Interviewer: The target is a phage tail protein: MTLNELMAVPYLDHGRDEHGLDCWGFVRLVRHLHHGFPLLDSFGTVDPDDKAGMTDAYHQLVGGYVETAPIDGAIACHLIEDTLVHVGVVVNENGLKVAQTGRKMGRPWLCRLSDFERMSLITRYYIEHDCTSGLSQQAQS

The starting binder is: NKLLKLALETYADMMFDGLPFTSTEDEFFDYAKDFFAKYGQTLDDKELSAKIYNAHMKVHNEGLAVKDLADILKEVLGQ

Designer: Every structure here, and every gain, loss or neutral effect, is computed rather than measured.

Interviewer: Give me a call on binder change L64T: keep, cut, or indifferent?

Designer: Cut; predicted binding is far worse. L64 sits in a binder loop and only grazes target R118, yet the threonine mutant cannot be placed reliably on the target. So light a contact doesn't explain the loss.

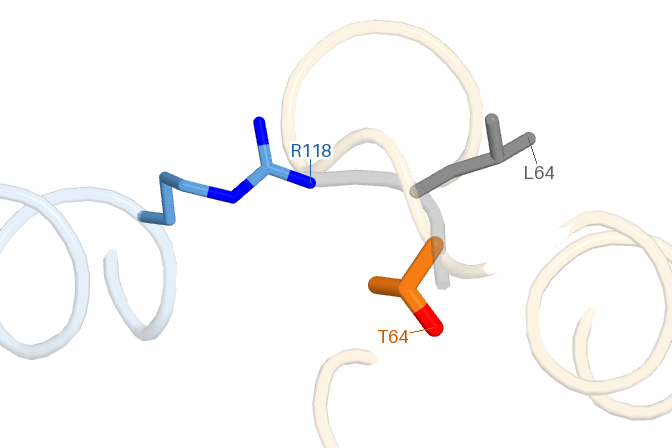
L64T overlaid on the parent's pose near target R118, with the old side chain gray, the new orange and target residues blue. Each close-up shows one of several predicted models, with close polar atoms joined by dashes; the description keeps to bonds found in a majority of the models.

Interviewer: Do M15Y and G18W together improve recognition of the target?

Designer: No, modelled recognition worsens sharply. M15, in the binder's first helix, rests against target M119, while loop residue G18 brushes target R103. No dependable pose emerges. Two large rings may crowd the interface, but neither can be blamed individually.

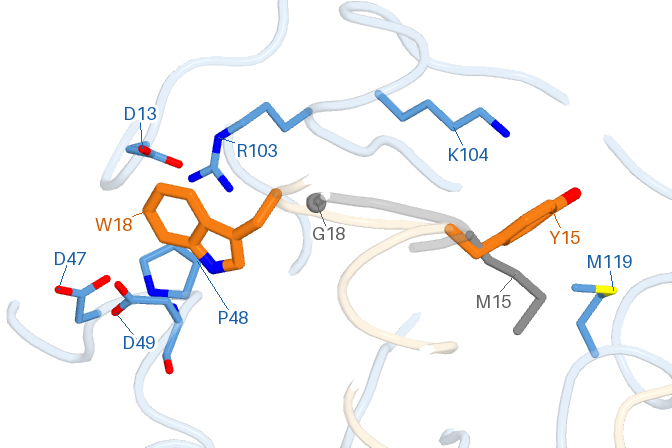
M15Y and G18W with target residues including D49, R103, K104 and M119.

Interviewer: If the parent sequence acquires F16Y and Q41M, which way does binding move?

Designer: Downward, in the prediction. F16, in the first helix, nestles against target H78, H86, W109 and M119. Tyrosine keeps the backbone hydrogen bonds to target R103 and K104, but hydrogen-bonds to H78 and loses M119. Binder Y39 gains contact with target K51, while loop position 41 makes no lasting contact either way.

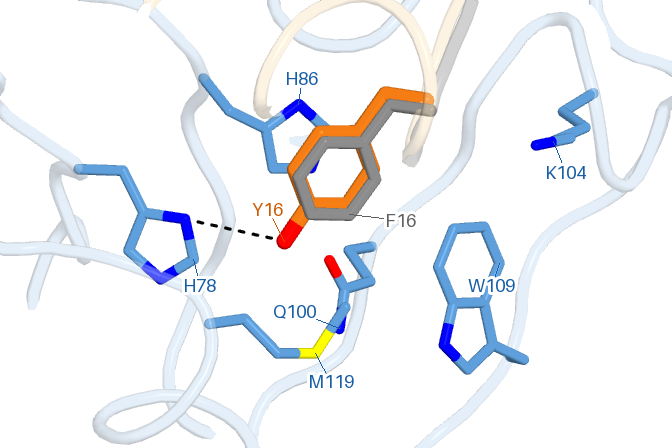
F16Y among target H78, H86, W109 and M119.

Interviewer: Would V66F make the binder better?

Designer: Probably not; it is predicted to be far worse, with no trustworthy pose. V66, in the fourth helix, touches target M119, S120 and L121 and shares a backbone hydrogen bond with R118. Phenylalanine may be too bulky for that close approach.

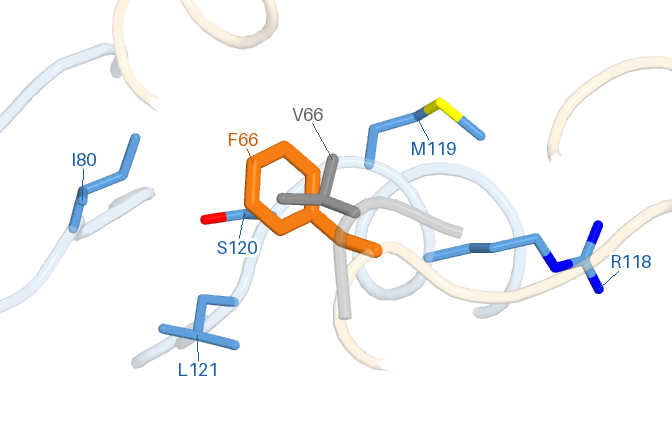
V66F beside target R118, M119, S120 and L121.

Interviewer: Your call on E9D with F16Y?

Designer: Cut; computed binding falls steeply, and the pose is uncertain. E9, in the first helix, lies against target I80 and T83 and hydrogen-bonds to T83. Aspartate keeps the charge but may lack the reach, though F16Y could also contribute.

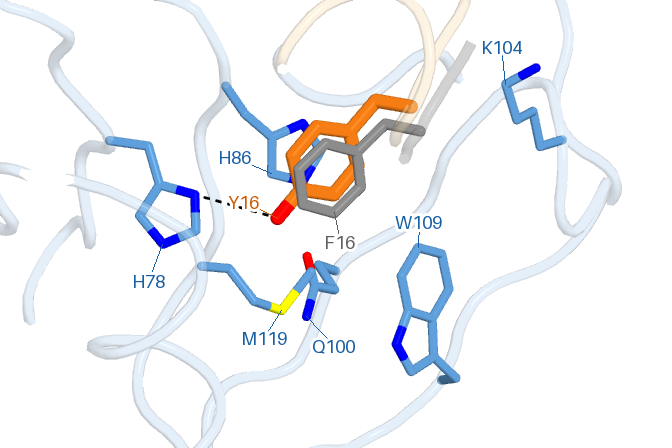
F16Y, one of the paired changes, near target H78, H86 and W109.

Interviewer: Does D17S improve recognition?

Designer: No; predicted recognition is about the same, so the parent sequence stays. This first-helix position loses its salt bridge to target K51. Serine keeps the backbone hydrogen bond to target R103 and adds packing and another hydrogen bond there, which may compensate.

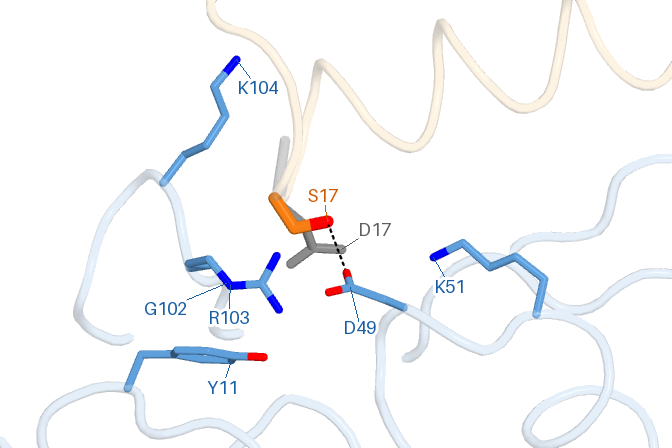
D17S with target K51 and R103.

Interviewer: Suppose the parent sequence takes L8V and F16Y. Where does binding go?

Designer: Far downward, by the estimate, with no reliable placement. L8, in the first helix, leans on target I80. The shorter valine may miss that hydrophobic partner and is less suited to helices, but its effect isn't separated from F16Y's.

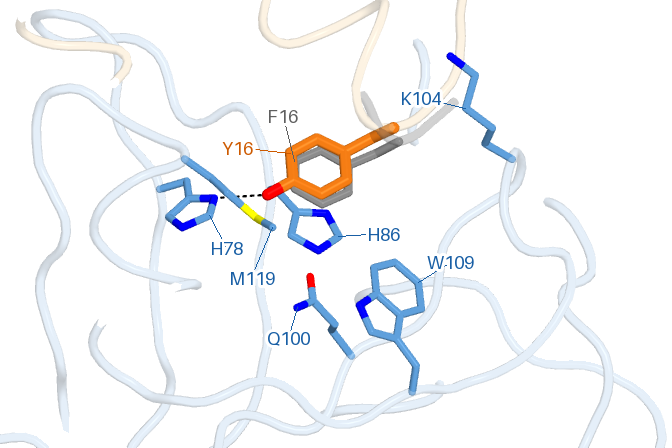
F16Y facing target H78, H86, W109 and M119.

Interviewer: Would A12L plus F16Y make a better binder?

Designer: Probably not; the prediction is much worse, and the pose unresolved. Little A12 fits against target V85, one helical turn from binder F16. Enlarging both neighbours may crowd that face of the helix.

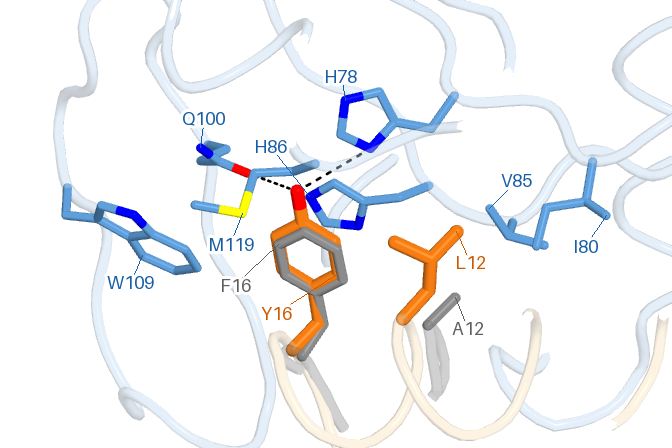
A12L and F16Y near target H78, I80, V85 and H86.

Interviewer: Keep, cut, or indifferent on L8Y?

Designer: Cut; expected binding drops heavily, and no convincing pose replaces the one with leucine against target I80. Alongside the valine mutant, this suggests that leucine's size and shape suit the spot.

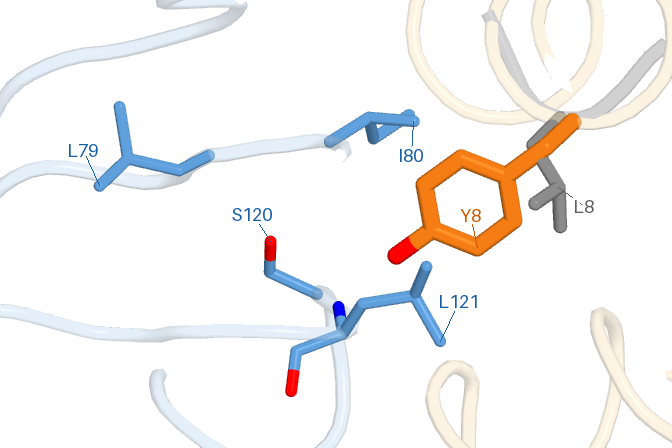
L8Y overlaid on the parent's pose, near target L79, I80, S120 and L121.

Interviewer: Does E9N confer improved recognition?

Designer: No, computed recognition is far poorer, with no settled pose. Asparagine can hydrogen-bond, but like aspartate it is shorter than glutamate. Reaching target I80 and T83 may require a longer side chain.

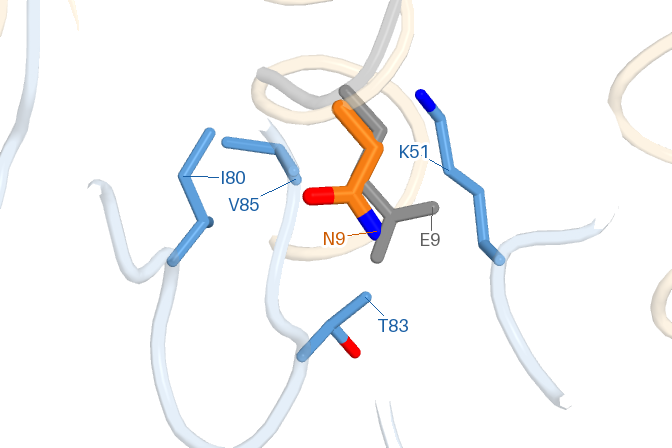
E9N beside target K51, I80, T83 and V85.

Interviewer: If the parent sequence acquires D17Y, which direction does binding move?

Designer: Upward, in the prediction, so this becomes the parent sequence. Tyrosine gives up the salt bridge to target K51 but packs against target Y11, C23 and R103, hydrogen-bonds to H86 and keeps the backbone bond to R103. Binder D13 now touches K51 and forms the salt bridge. The ring seems to fill unused space while a neighbour takes over the charge pairing.

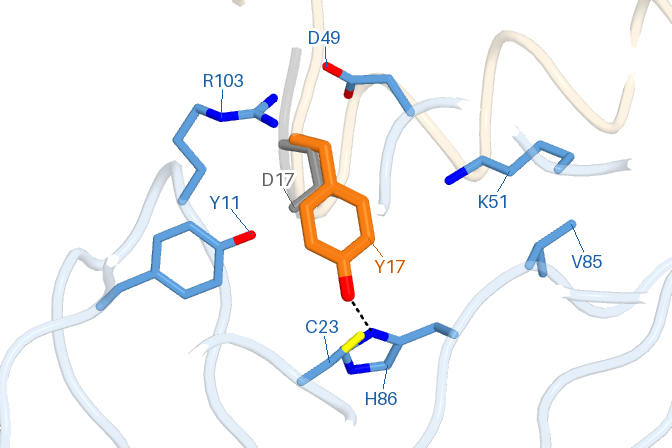
D17Y among target Y11, C23, K51, H86 and R103.

Interviewer: Would K5R with F16Y improve this new parent?

Designer: Probably not; it is modelled as far worse. In the first helix, arginine still touches target E81 but loses lysine's salt bridge to D82 and hydrogen bond to T83. Position 16 keeps its contacts. Positive charge alone apparently doesn't preserve lysine's bonds, though both changes may cost something.

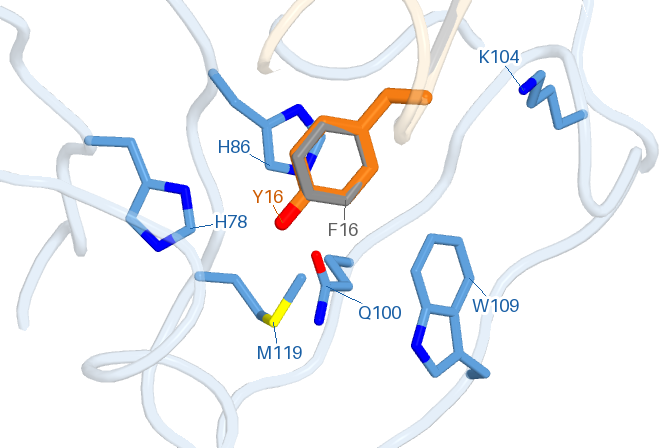
F16Y with target H78, H86, K104 and W109.

Interviewer: Give me a call on F16L with F21L.

Designer: Cut; predicted binding worsens. Leucine 16 retains target H86 and W109 but loses H78, perhaps for lack of a broad ring. Loop residue L21 gains packing against target K104, while binder D13 stops packing against target K51. Neither change is isolated.

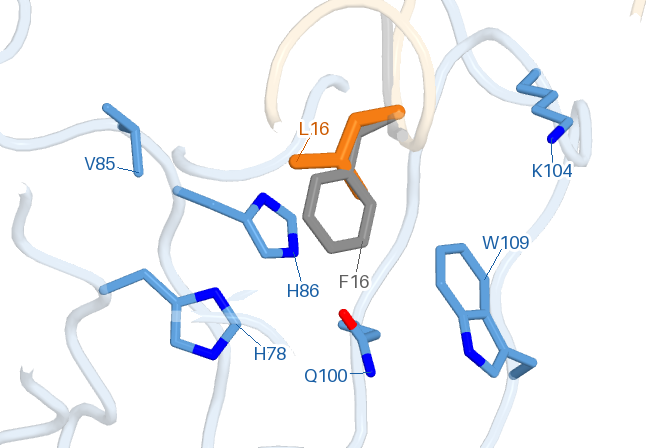
F16L near target H78, H86 and W109.

Interviewer: Does F16Y alone improve recognition?

Designer: No, modelled recognition worsens. Both rings meet target H78, H86 and W109 and keep the same backbone bonds, so the contacts don't explain it. The added hydroxyl may be costly to bury.

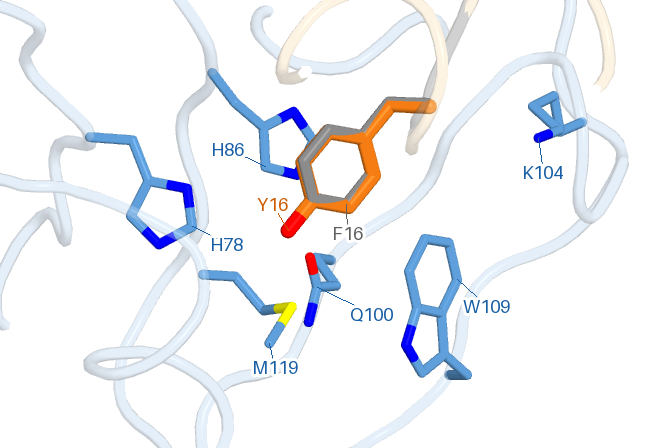
F16Y amid target H78, H86, Q100 and W109.

Interviewer: With L64I in the parent sequence, where would binding go?

Designer: Downward, by the estimate. Both side chains only skim target R118, leaving the loss unexplained. Isoleucine and threonine both branch next to the backbone, which might disturb this binder loop.

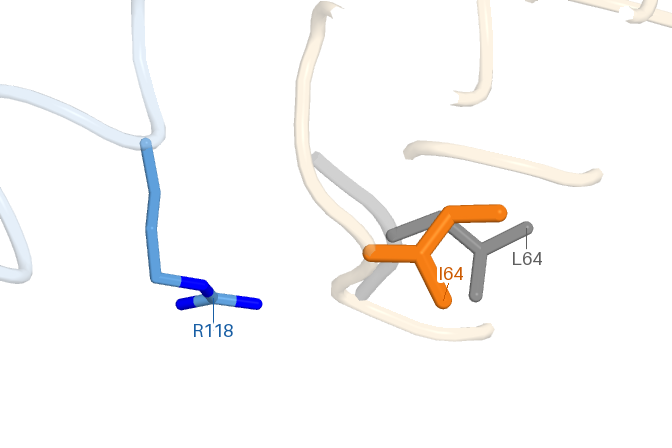
L64I beside target R118.

Interviewer: Would K5L and A12M make the binder better?

Designer: Probably not; the prediction is far worse. Leucine touches target I80 and E81 but forfeits the bonds to D82 and T83. Methionine extends beyond target V85 to H78, I80 and S120. Binder L19 gains a backbone hydrogen bond to target K104, but binder L8 loses target I80, and binder Y39 loses a hydrogen bond to target K51. The extra packing apparently cannot repay those losses.

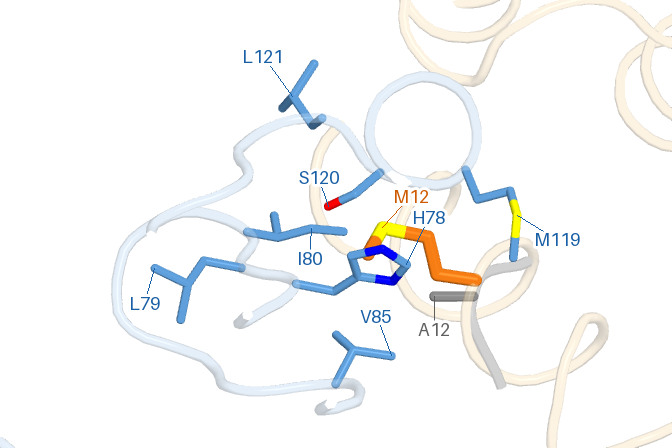
A12M among target H78, I80, V85 and S120.

Interviewer: Y39M: keep, cut, or indifferent?

Designer: Cut; computed binding weakens. Y39, in the second helix, hydrogen-bonds to the backbone of target K51. Methionine touches K51 but has no hydroxyl to make that bond, which plausibly explains the decline.

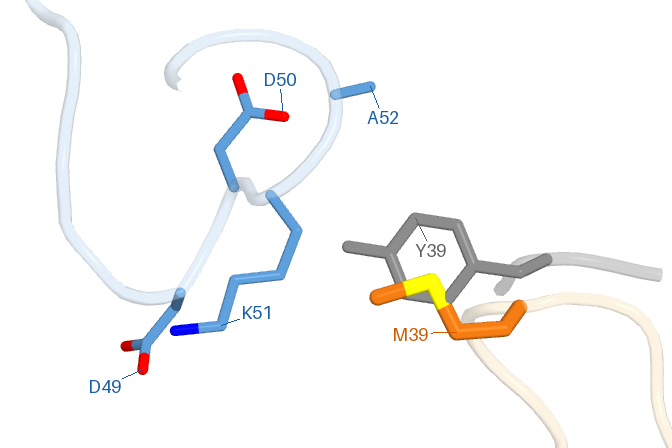
Y39M near target D49, D50, K51 and A52.

Interviewer: Do F21S and K38L improve recognition?

Designer: No, predicted recognition is much worse. F21 brushes target K104, and K38, in the second helix, grazes target D49; neither replacement holds a contact. Binder D13's packing against target K51 and binder M14's backbone bond to target K104 also disappear, so these peripheral residues may support the interface indirectly.

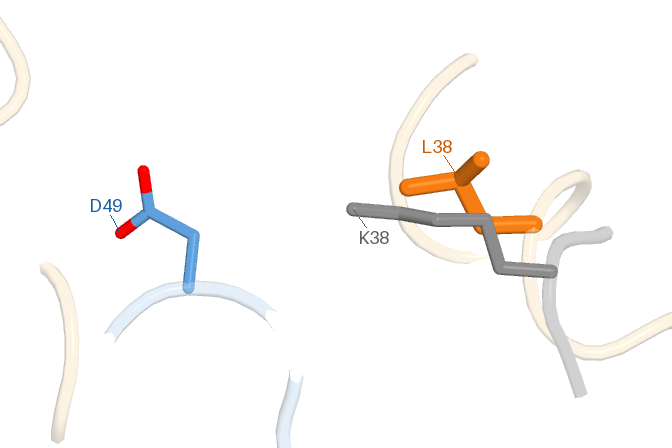
K38L beside target D49.

Interviewer: If the parent sequence acquires E9M and A12S, which way does binding move?

Designer: Upward, in the prediction, and both are kept. Methionine loses the hydrogen bond to target T83 but still lies against I80 and T83 and adds K51, consistent with reach mattering more than charge. Serine stays against target V85. Binder Y17 gains packing with target H86, and binder Y39 with target K51. Neither change can take sole credit.

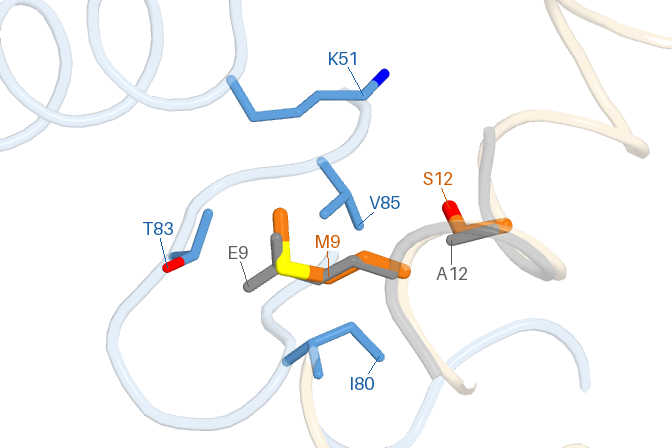
E9M and A12S with target K51, I80, T83 and V85.

Interviewer: Which design is best overall?

Designer: The one carrying E9M, A12S and D17Y, predicted to bind far better than the start, with a confidently modelled interface: NKLLKLALMTYSDMMFYGLPFTSTEDEFFDYAKDFFAKYGQTLDDKELSAKIYNAHMKVHNEGLAVKDLADILKEVLGQ

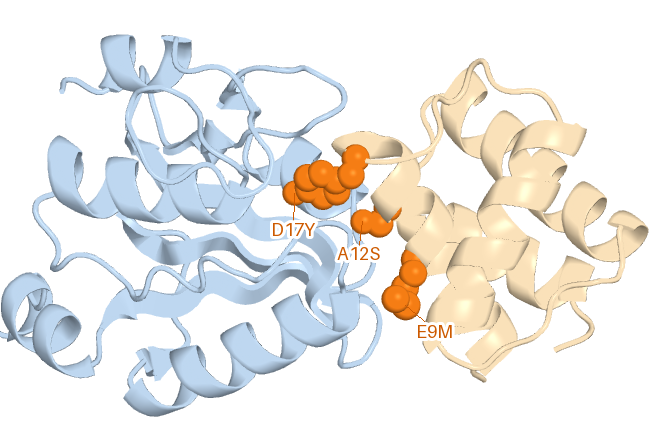
The final complex, target pale blue and binder pale orange, with the side chains changed by E9M, A12S and D17Y as orange spheres.

Interviewer: What does this target want from a binder?

Designer: The predictions favor a first helix with two aromatic anchors: phenylalanine at 16 against target H78, H86, W109 and M119, and tyrosine at 17 against target Y11, C23, H86 and R103. Around target I80, T83 and V85, they favor leucine at 8, a long side chain at 9 and a small one at 12. Binder K5 bonds to target D82 and T83, binder D13 and Y39 hold target K51, and the binder's compact V66 fits along target R118 to L121.

They argue against tyrosine at 16, large rings at 8 or 66, shortening position 9 and replacing Y39 with methionine. Paired changes also caution against replacing K5, enlarging 12, adding rings at 15 and 18, or altering 21 and 38. Even L64, which hardly meets the target, appears best left alone.